Redesigning a nanobody against a chagasin-domain protein, one mutant at a time

The target is the proteinase inhibitor I42 chagasin domain-containing protein from Clostridium felsineum, and the binder is a nanobody.

Target sequence, possibly one domain of the full protein: MNSKDYGILLITTGINKIKLGEEVWIILDGNPSTGYNWKLDFEDSGIYRVQESFFLPSRTESVGTKGKAIWILKATDKGETVVSLNYARSFDKKPIKNVAYSIVVE

Starting nanobody, numbered sequentially along the chain shown: QVQLQESGGGLVQPGGSLRLSCAASGFTFSDYVMRWYRQAPGEEREFVAFINQNGDSTNYADSVKGRFTISRDNGKNTLYLQMNSLKPEDTAVYFCVAIDSSVRQSWGQGTQVTVSS

The two are predicted to dock like this:
Amino acid sequence: MNSKDYGILLITTGINKIKLGEEVWIILDGNPSTGYNWKLDFEDSGIYRVQESFFLPSRTESVGTKGKAIWILKATDKGETVVSLNYARSFDKKPIKNVAYSIVVE
Amino acid sequence: QVQLQESGGGLVQPGGSLRLSCAASGFTFSDYVMRWYRQAPGEEREFVAFINQNGDSTNYADSVKGRFTISRDNGKNTLYLQMNSLKPEDTAVYFCVAIDSSVRQSWGQGTQVTVSS
């Protein structure tokens, strides 16, 4: 029992119902070699916090590596909120993609 | 095939220190981000610390910031957790966790840390 045991993966196609204190995961495709990165548009609702974020490059050996941007959140209080992320360059906050996740902490 | 083995746990007095080790085998260690988790009796698993593939980015739970230091030696395939200023609240089984490029988690078996007078 040591692989594929990650936390709850958030989905964009419906409401994500999670329990208080649960660790939830957002997994998004990215390619930071293009200068673009995912950034979470955090509003301090008190309902969740960002525990950590990191990038996992594909295990292929290519330069300019595509990979997965990972965001791990913790549900910290009951309520409803939307978690929004934007795909933009680090020095330019004009995003070219965005995603949003509706969550309910019960 | 991924194998993780924690060691270095034990009984220690409050204010003491321990260094946990996690020996990794069966994979290319430097390709993995690593985390420490802990679980006290009757509680859910709790995040402790994170380190990226080359060790230049780390993060900590608020409860351990300033007291615990995560590090890795990719030449020895070993993850470490230096725990200083230990408190009774740190009593738990400590697990190392590897996350691969497919976002799969592999867990060690755990090592017990007990902080008690």

All structures and binding effects described here are computed predictions; none has been measured.

The first mutant carries F50V/V103Y, and its modelled interaction gets much weaker than that of the starting design, which remains the incumbent. In the incumbent, F50 in CDR2 lies against target residues E52 and F54, while V103 in CDR3 sits among W25, I27, K68 and I70. The model no longer places the mutant dependably, so its new contacts cannot be read. Valine offers less surface than phenylalanine at 50, and tyrosine is much bulkier than valine at 103; either mismatch may contribute, and the pair does not separate them.

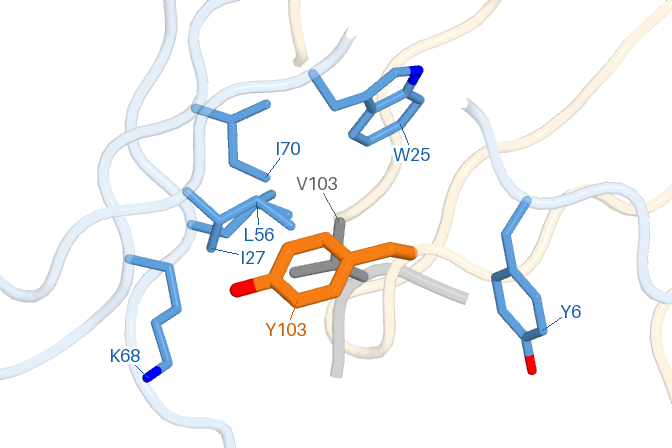
V103Y on the binder, with the old side chain in gray, the new one in orange and target residues Y6, W25, I27, L56, K68 and I70 in blue. The close-ups each come from a single predicted structure, whose polar contacts are dashed; the text follows the consensus of the predictions, so the two can differ.

The next mutant combines N59Q in CDR2 with D100N in CDR3. Its modelled interaction gets stronger, and it becomes the incumbent. N59 had used its side chain to hydrogen-bond the backbone of target Q51. Q59 instead bonds the backbone of S53 and also lies against E52, perhaps because glutamine keeps the amide group on a longer side chain. Residue 100 makes only slight contact with L56 before and after. Elsewhere, binder Y37 gains a hydrogen bond to Q51, while R35 loses its salt bridge with E23. The gain belongs to the pair.

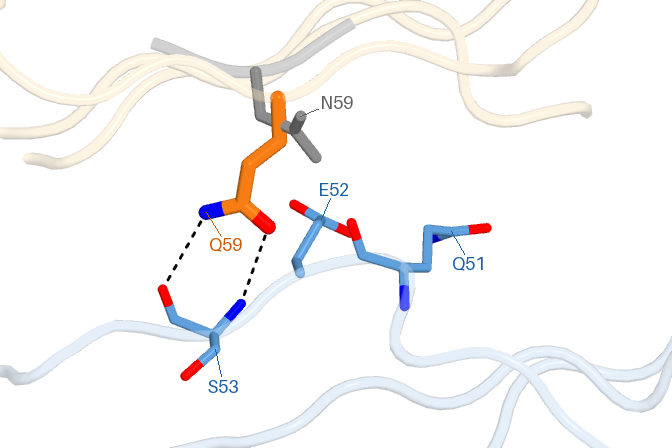
N59Q on the binder, beside target residues Q51, E52 and S53.

Q59H/S106T comes next, and the modelled interaction gets weaker, so the incumbent stays. H59 keeps only slight contact with Q51, E52 and S53, without the hydrogen bond to the S53 backbone that Q59 made. Histidine is polar too, but its ring may be a poor stand-in for the flexible glutamine chain. In CDR3, residue 106 grazes target N2 and S3 whether it is serine or threonine. Nearby, Q105 loses its hydrogen bond to the backbone of D5, which may add to the cost.

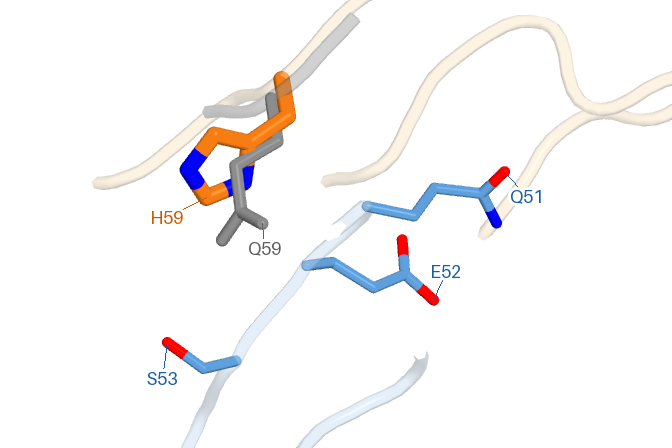
Q59H on the binder, beside target residues Q51, E52 and S53.

With D31Y/S106P, the modelled interaction gets much weaker and the incumbent is kept. D31, in CDR1, forms a salt bridge with target R59, and S106 has only light contact with N2 and S3. No reliable arrangement emerges for the mutant, so what Y31 and P106 would touch is unknown. Tyrosine has no negative charge to pair with R59, which may matter here, but the proline arrives at the same time and could be just as responsible.

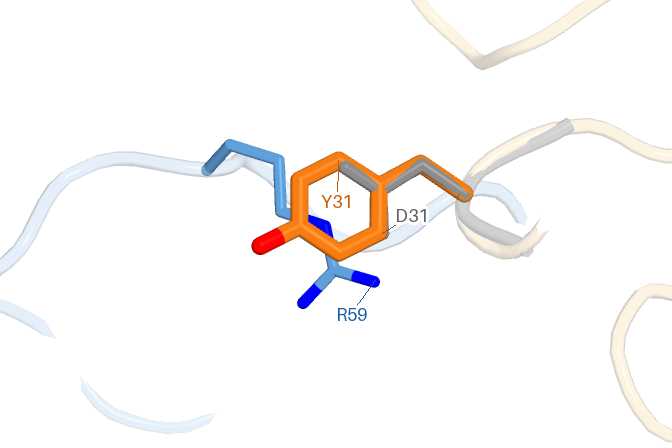
D31Y on the binder, laid onto the earlier design's pose, with target residue R59.

A triple mutant, F50N/S101Y/R104K, follows; its modelled interaction gets much weaker, and the incumbent holds. F50 rests on E52 and F54, S101 in CDR3 lightly meets L56, P57 and R59, and R104 forms a salt bridge with D5. The computed pose is again too uncertain to show replacements for these contacts. Asparagine is smaller and more polar than phenylalanine, which suits the surface of F54 poorly and may explain part of the loss. The lysine at least keeps the positive charge facing D5.

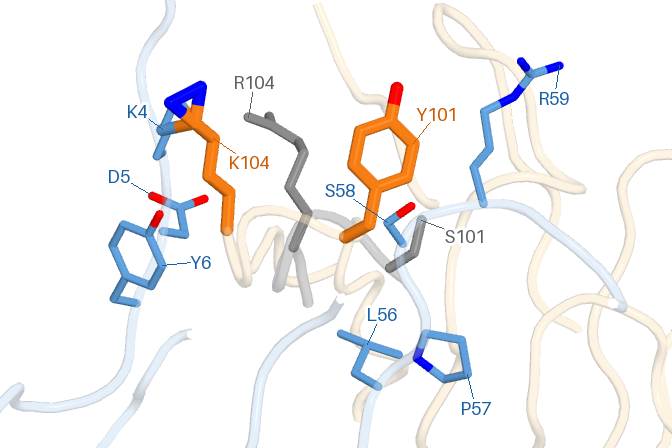
S101Y and R104K on the binder, beside target residues K4, D5, Y6, L56, P57, S58 and R59.

Q59N/R104D also leaves the modelled interaction much weaker, so the incumbent does not change. N59 returns to hydrogen-bonding the backbone of Q51, giving up S53 and E52. D104 has no lasting contact with the target; an aspartate there would put a negative charge near D5, a likely source of repulsion. Some contacts appear elsewhere: R35 with E23 and D62 with R49 as salt bridges, and W107 against Y6. Against these, Y37 loses its hydrogen bond to Q51 and Q105 its bond to the D5 backbone. The new contacts evidently do not rescue the prediction.

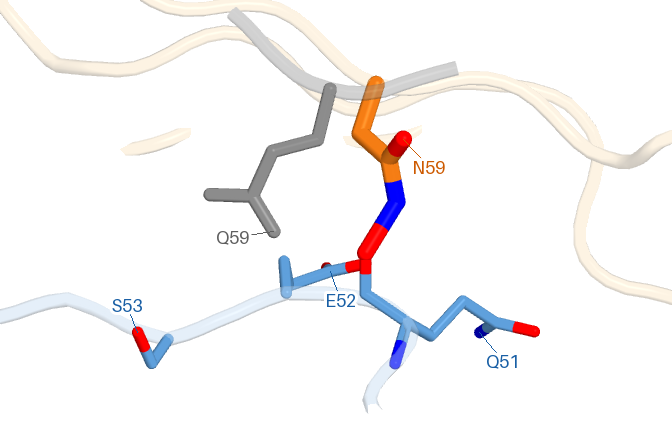
Q59N on the binder, beside target residues Q51, E52 and S53.

In the mutant F50N/Q59A/S101L, the modelled interaction gets much weaker, and the incumbent stands. The replacements touch three places at once: F50 over E52 and F54, Q59 with its bond to the S53 backbone, and S101 with its slight contacts to L56, P57 and R59. None can be followed into the mutant, whose pose is not trustworthy. Alanine cannot supply the side-chain hydrogen bond of Q59, and that loss may add to whatever N50 costs. How L101 fares by itself stays open.

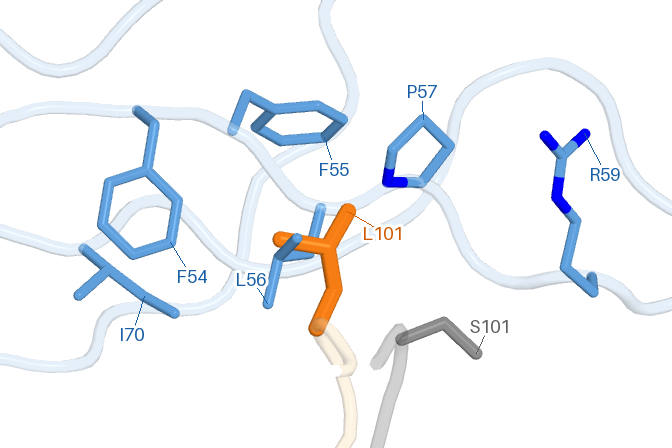
S101L on the binder, laid onto the earlier design's pose, with target residues F54, F55, L56, P57, R59 and I70.

R35K/F50K/S101N gives a modelled interaction that gets much weaker, leaving the incumbent in place. R35, in CDR1, lies against E52 and forms a salt bridge with it. K35 would keep that positive charge, whereas K50 puts a charge where an aromatic ring had covered F54, which makes the change at 50 the more suspect of the two. This is only an inference, since the model gives no dependable pose and N101 changes as well.

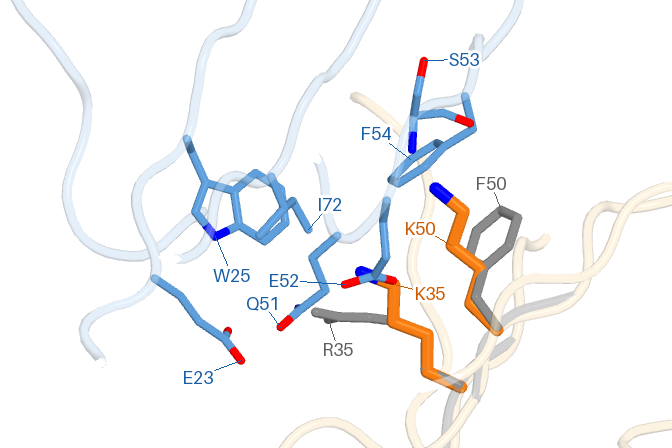
R35K and F50K on the binder, laid onto the earlier design's pose, with target residues E23, W25, Q51, E52, S53, F54 and I72.

S101Y/R104K/S106N, all in CDR3, makes the modelled interaction stronger and is the new incumbent. Where S101 had only grazed the target, Y101 lies against P57, S58, G67 and K68, and its backbone hydrogen-bonds K68. The large aromatic side chain probably supplies much of this added surface. K104 swaps the salt bridge with D5 for slight contact with S3, K4 and D5, and N106 barely meets S3. I99 gains L56, while D31 loses its salt bridge with R59, V103 loses I70 and Q105 loses the D5 backbone. S101Y and R104K had failed beside F50N, which casts further doubt on N50, although N106 is also new here.

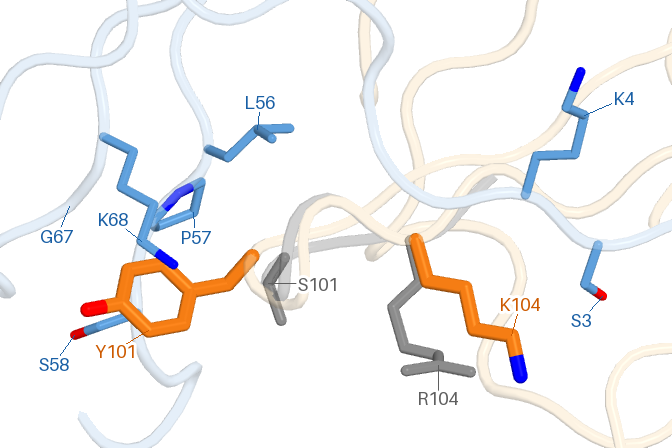
S101Y and R104K on the binder, beside target residues S3, K4, L56, P57, S58, G67 and K68.

The CDR1 mutant D31S/R35T has a modelled interaction that gets much weaker, so the incumbent is retained. D31 now lies against T60, and R35 holds its salt bridge with E52. Threonine has no charge to answer E52, a likely reason for the loss. The mutant's pose is too uncertain to show what either new side chain does, and the share due to S31 cannot be told.

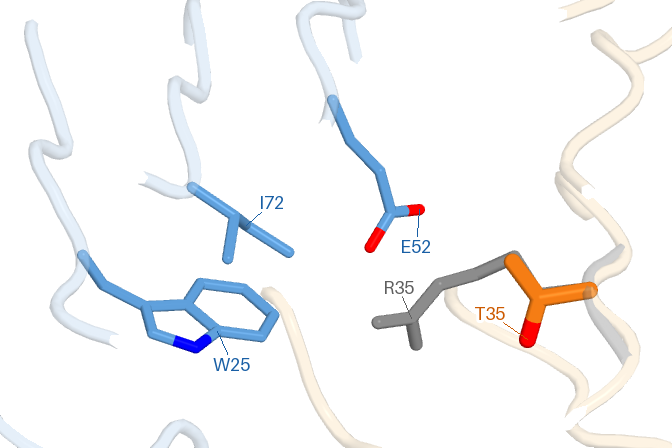
R35T on the binder, laid onto the earlier design's pose, with target residues W25, E52 and I72.

For D31E/Y101R the modelled interaction gets weaker, and the incumbent remains. E31 still lies against T60 and adds a hydrogen bond to it. R101 bonds the backbone of S58 through its side chain, but the broad contact with P57, S58, G67 and K68 is gone, as is the backbone bond to K68. Arginine also brings a positive charge to the neighborhood of K68, which may be unfavorable. V103 regains I70, while Y37 loses a hydrogen bond to E52 and I99 loses L56.

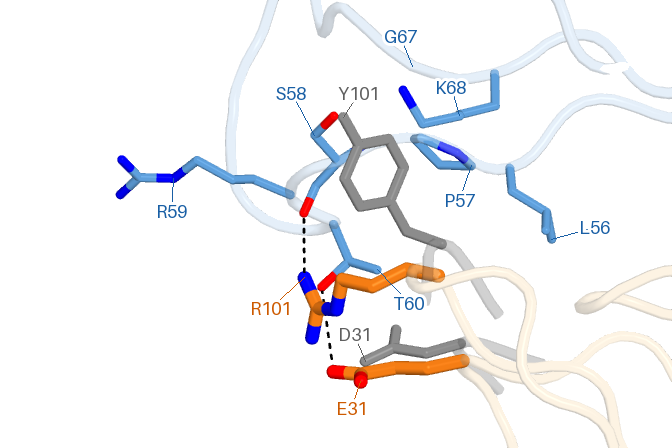
Y101R and D31E on the binder, beside target residues L56, P57, S58, R59, T60, G67 and K68.

D31Y/R35K turns out with a modelled interaction that gets stronger, and it takes over as the incumbent. Y31 lies against T60 just as D31 did. K35 keeps the salt bridge with E52 and lies against it too, consistent with a need for positive charge at this spot. V103 gains I27, and K104 gains D5 and Y6. In exchange, Y37 gives up hydrogen bonds to Q51 and E52, and I99 gives up F54. With contacts both won and lost, the list does not fully explain the improvement, nor does it divide the credit between the two replacements.

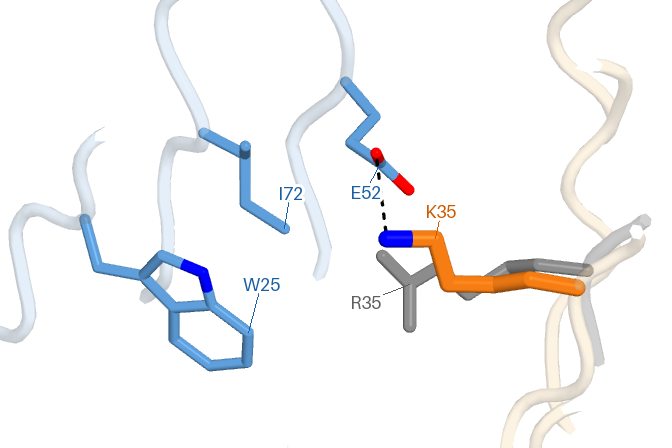
R35K on the binder, beside target residues W25, E52 and I72.

Y31K/Q59K/V103F sees its modelled interaction get much weaker, and the incumbent stays put. K31 loses steady contact with the target, and K59 still lies against E52 but no longer bonds the S53 backbone. F103 shifts from Y6, W25 and I27 to I27, L56, K68 and I70, perhaps because its ring is too large for valine's place. Around it, V33 loses L56, while K35 and F47 lose their packing against E52. Y101 gains R59, which does not offset the rest. Three replacements share the blame.

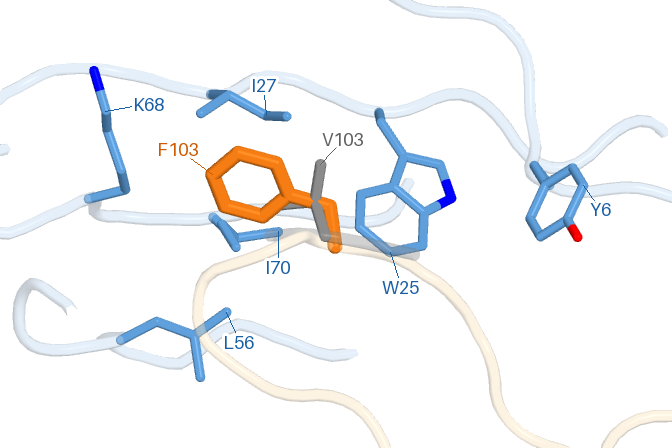
V103F on the binder, beside target residues Y6, W25, I27, L56, K68 and I70.

Y31D/Y101I likewise has a modelled interaction that gets much weaker, with no change of incumbent. D31 hydrogen-bonds T60 instead of lying against it. I101 still covers L56, P57, S58, G67 and K68, but the backbone bond to K68 disappears. Isoleucine is greasy enough for this patch yet lacks tyrosine's aromatic ring and hydroxyl, which may count against it. Q53 also loses its hydrogen bond to the F55 backbone, Q59 its packing on E52 and I99 its packing on W25. The contacts alone do not settle why the drop is so large.

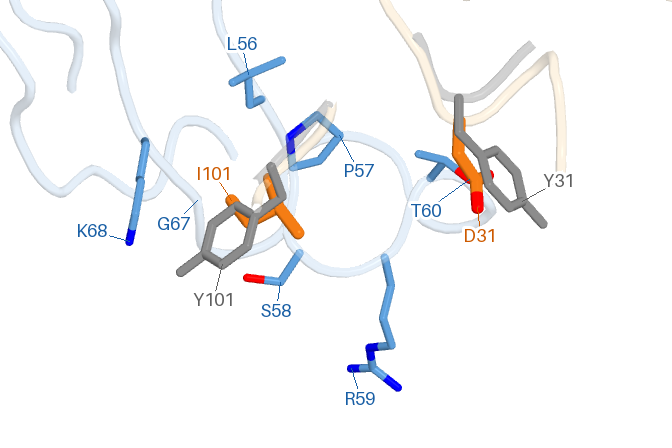
Y101I and Y31D on the binder, beside target residues L56, P57, S58, R59, T60, G67 and K68.

Y31G/I99F is another mutant whose modelled interaction gets much weaker, and the incumbent is unchanged. Y31 had rested on T60, and I99 in CDR3 on W25. Glycine has no side chain to cover T60, while phenylalanine is bulkier than isoleucine beside W25; either could hurt. The model offers no reliable pose to decide between them.

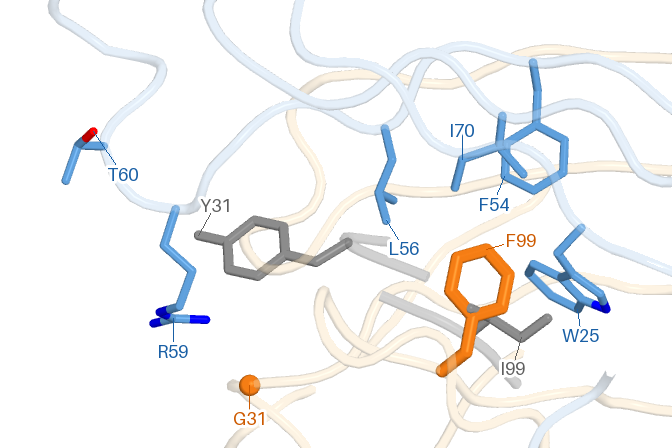
I99F and Y31G on the binder, beside target residues W25, F54, L56, R59, T60 and I70.

V33R/Q59H makes the modelled interaction much weaker, so the incumbent keeps its place. V33, in CDR1, lies against F54 and L56, and Q59 bonds the S53 backbone and lies against E52. A charged arginine is a poor match for the greasy pair F54 and L56, which probably contributes. Q59H had also accompanied a loss earlier, though a smaller one and in a different background. Without a dependable pose, the two effects cannot be divided.

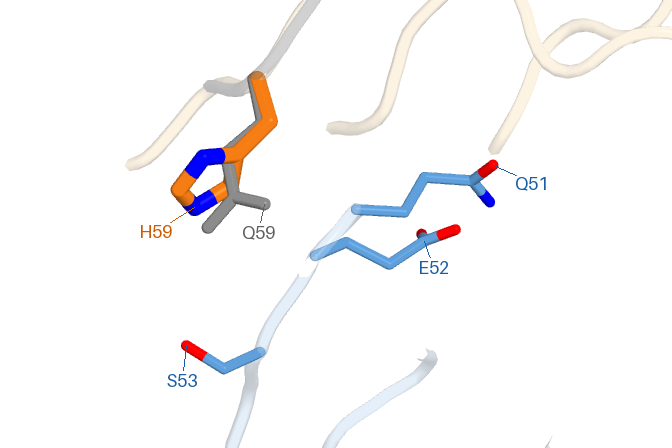
Q59H on the binder, laid onto the earlier design's pose, with target residues Q51, E52 and S53.

The best design overall is therefore the incumbent carrying D31Y/R35K/N59Q/D100N/S101Y/R104K/S106N. Its modelled interaction is much stronger than the starting design's, and its predicted interface is a confident one.

Best nanobody: QVQLQESGGGLVQPGGSLRLSCAASGFTFSYYVMKWYRQAPGEEREFVAFINQNGDSTQYADSVKGRFTISRDNGKNTLYLQMNSLKPEDTAVYFCVAINYSVKQNWGQGTQVTVSS

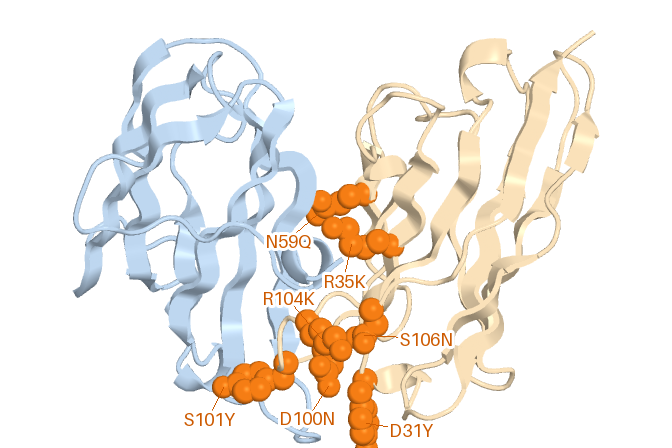
The whole final complex, with the target in pale blue, the binder in pale orange and the side chains that differ from the start as orange spheres.

Taken together, the predictions favor a binder that sets greasy side chains against this target's greasy strands and places polar or charged groups at their edges. F50 should stay aromatic over F54: valine, asparagine and lysine all accompany large losses, though never alone. V33 suits F54 and L56, and V103 suits Y6, W25 and I27; arginine at 33 and larger aromatics at 103 are best avoided. I99 serves well beside W25, though the case against phenylalanine there is shared with Y31G. Position 35 wants a positive charge facing E52, and either arginine or lysine can provide it. Position 59 favors glutamine, which reaches the S53 backbone; asparagine, histidine, alanine and lysine all appear in weaker mutants, always with company. At 101, tyrosine is the best choice seen, covering P57 through K68, while arginine and isoleucine fare worse in pairs. Position 104 tolerates arginine or lysine near D5, but aspartate looks unwise. Tyrosine at 31 works alongside K35, yet its own share remains unproven, as do those of N100 and N106, which scarcely touch the target.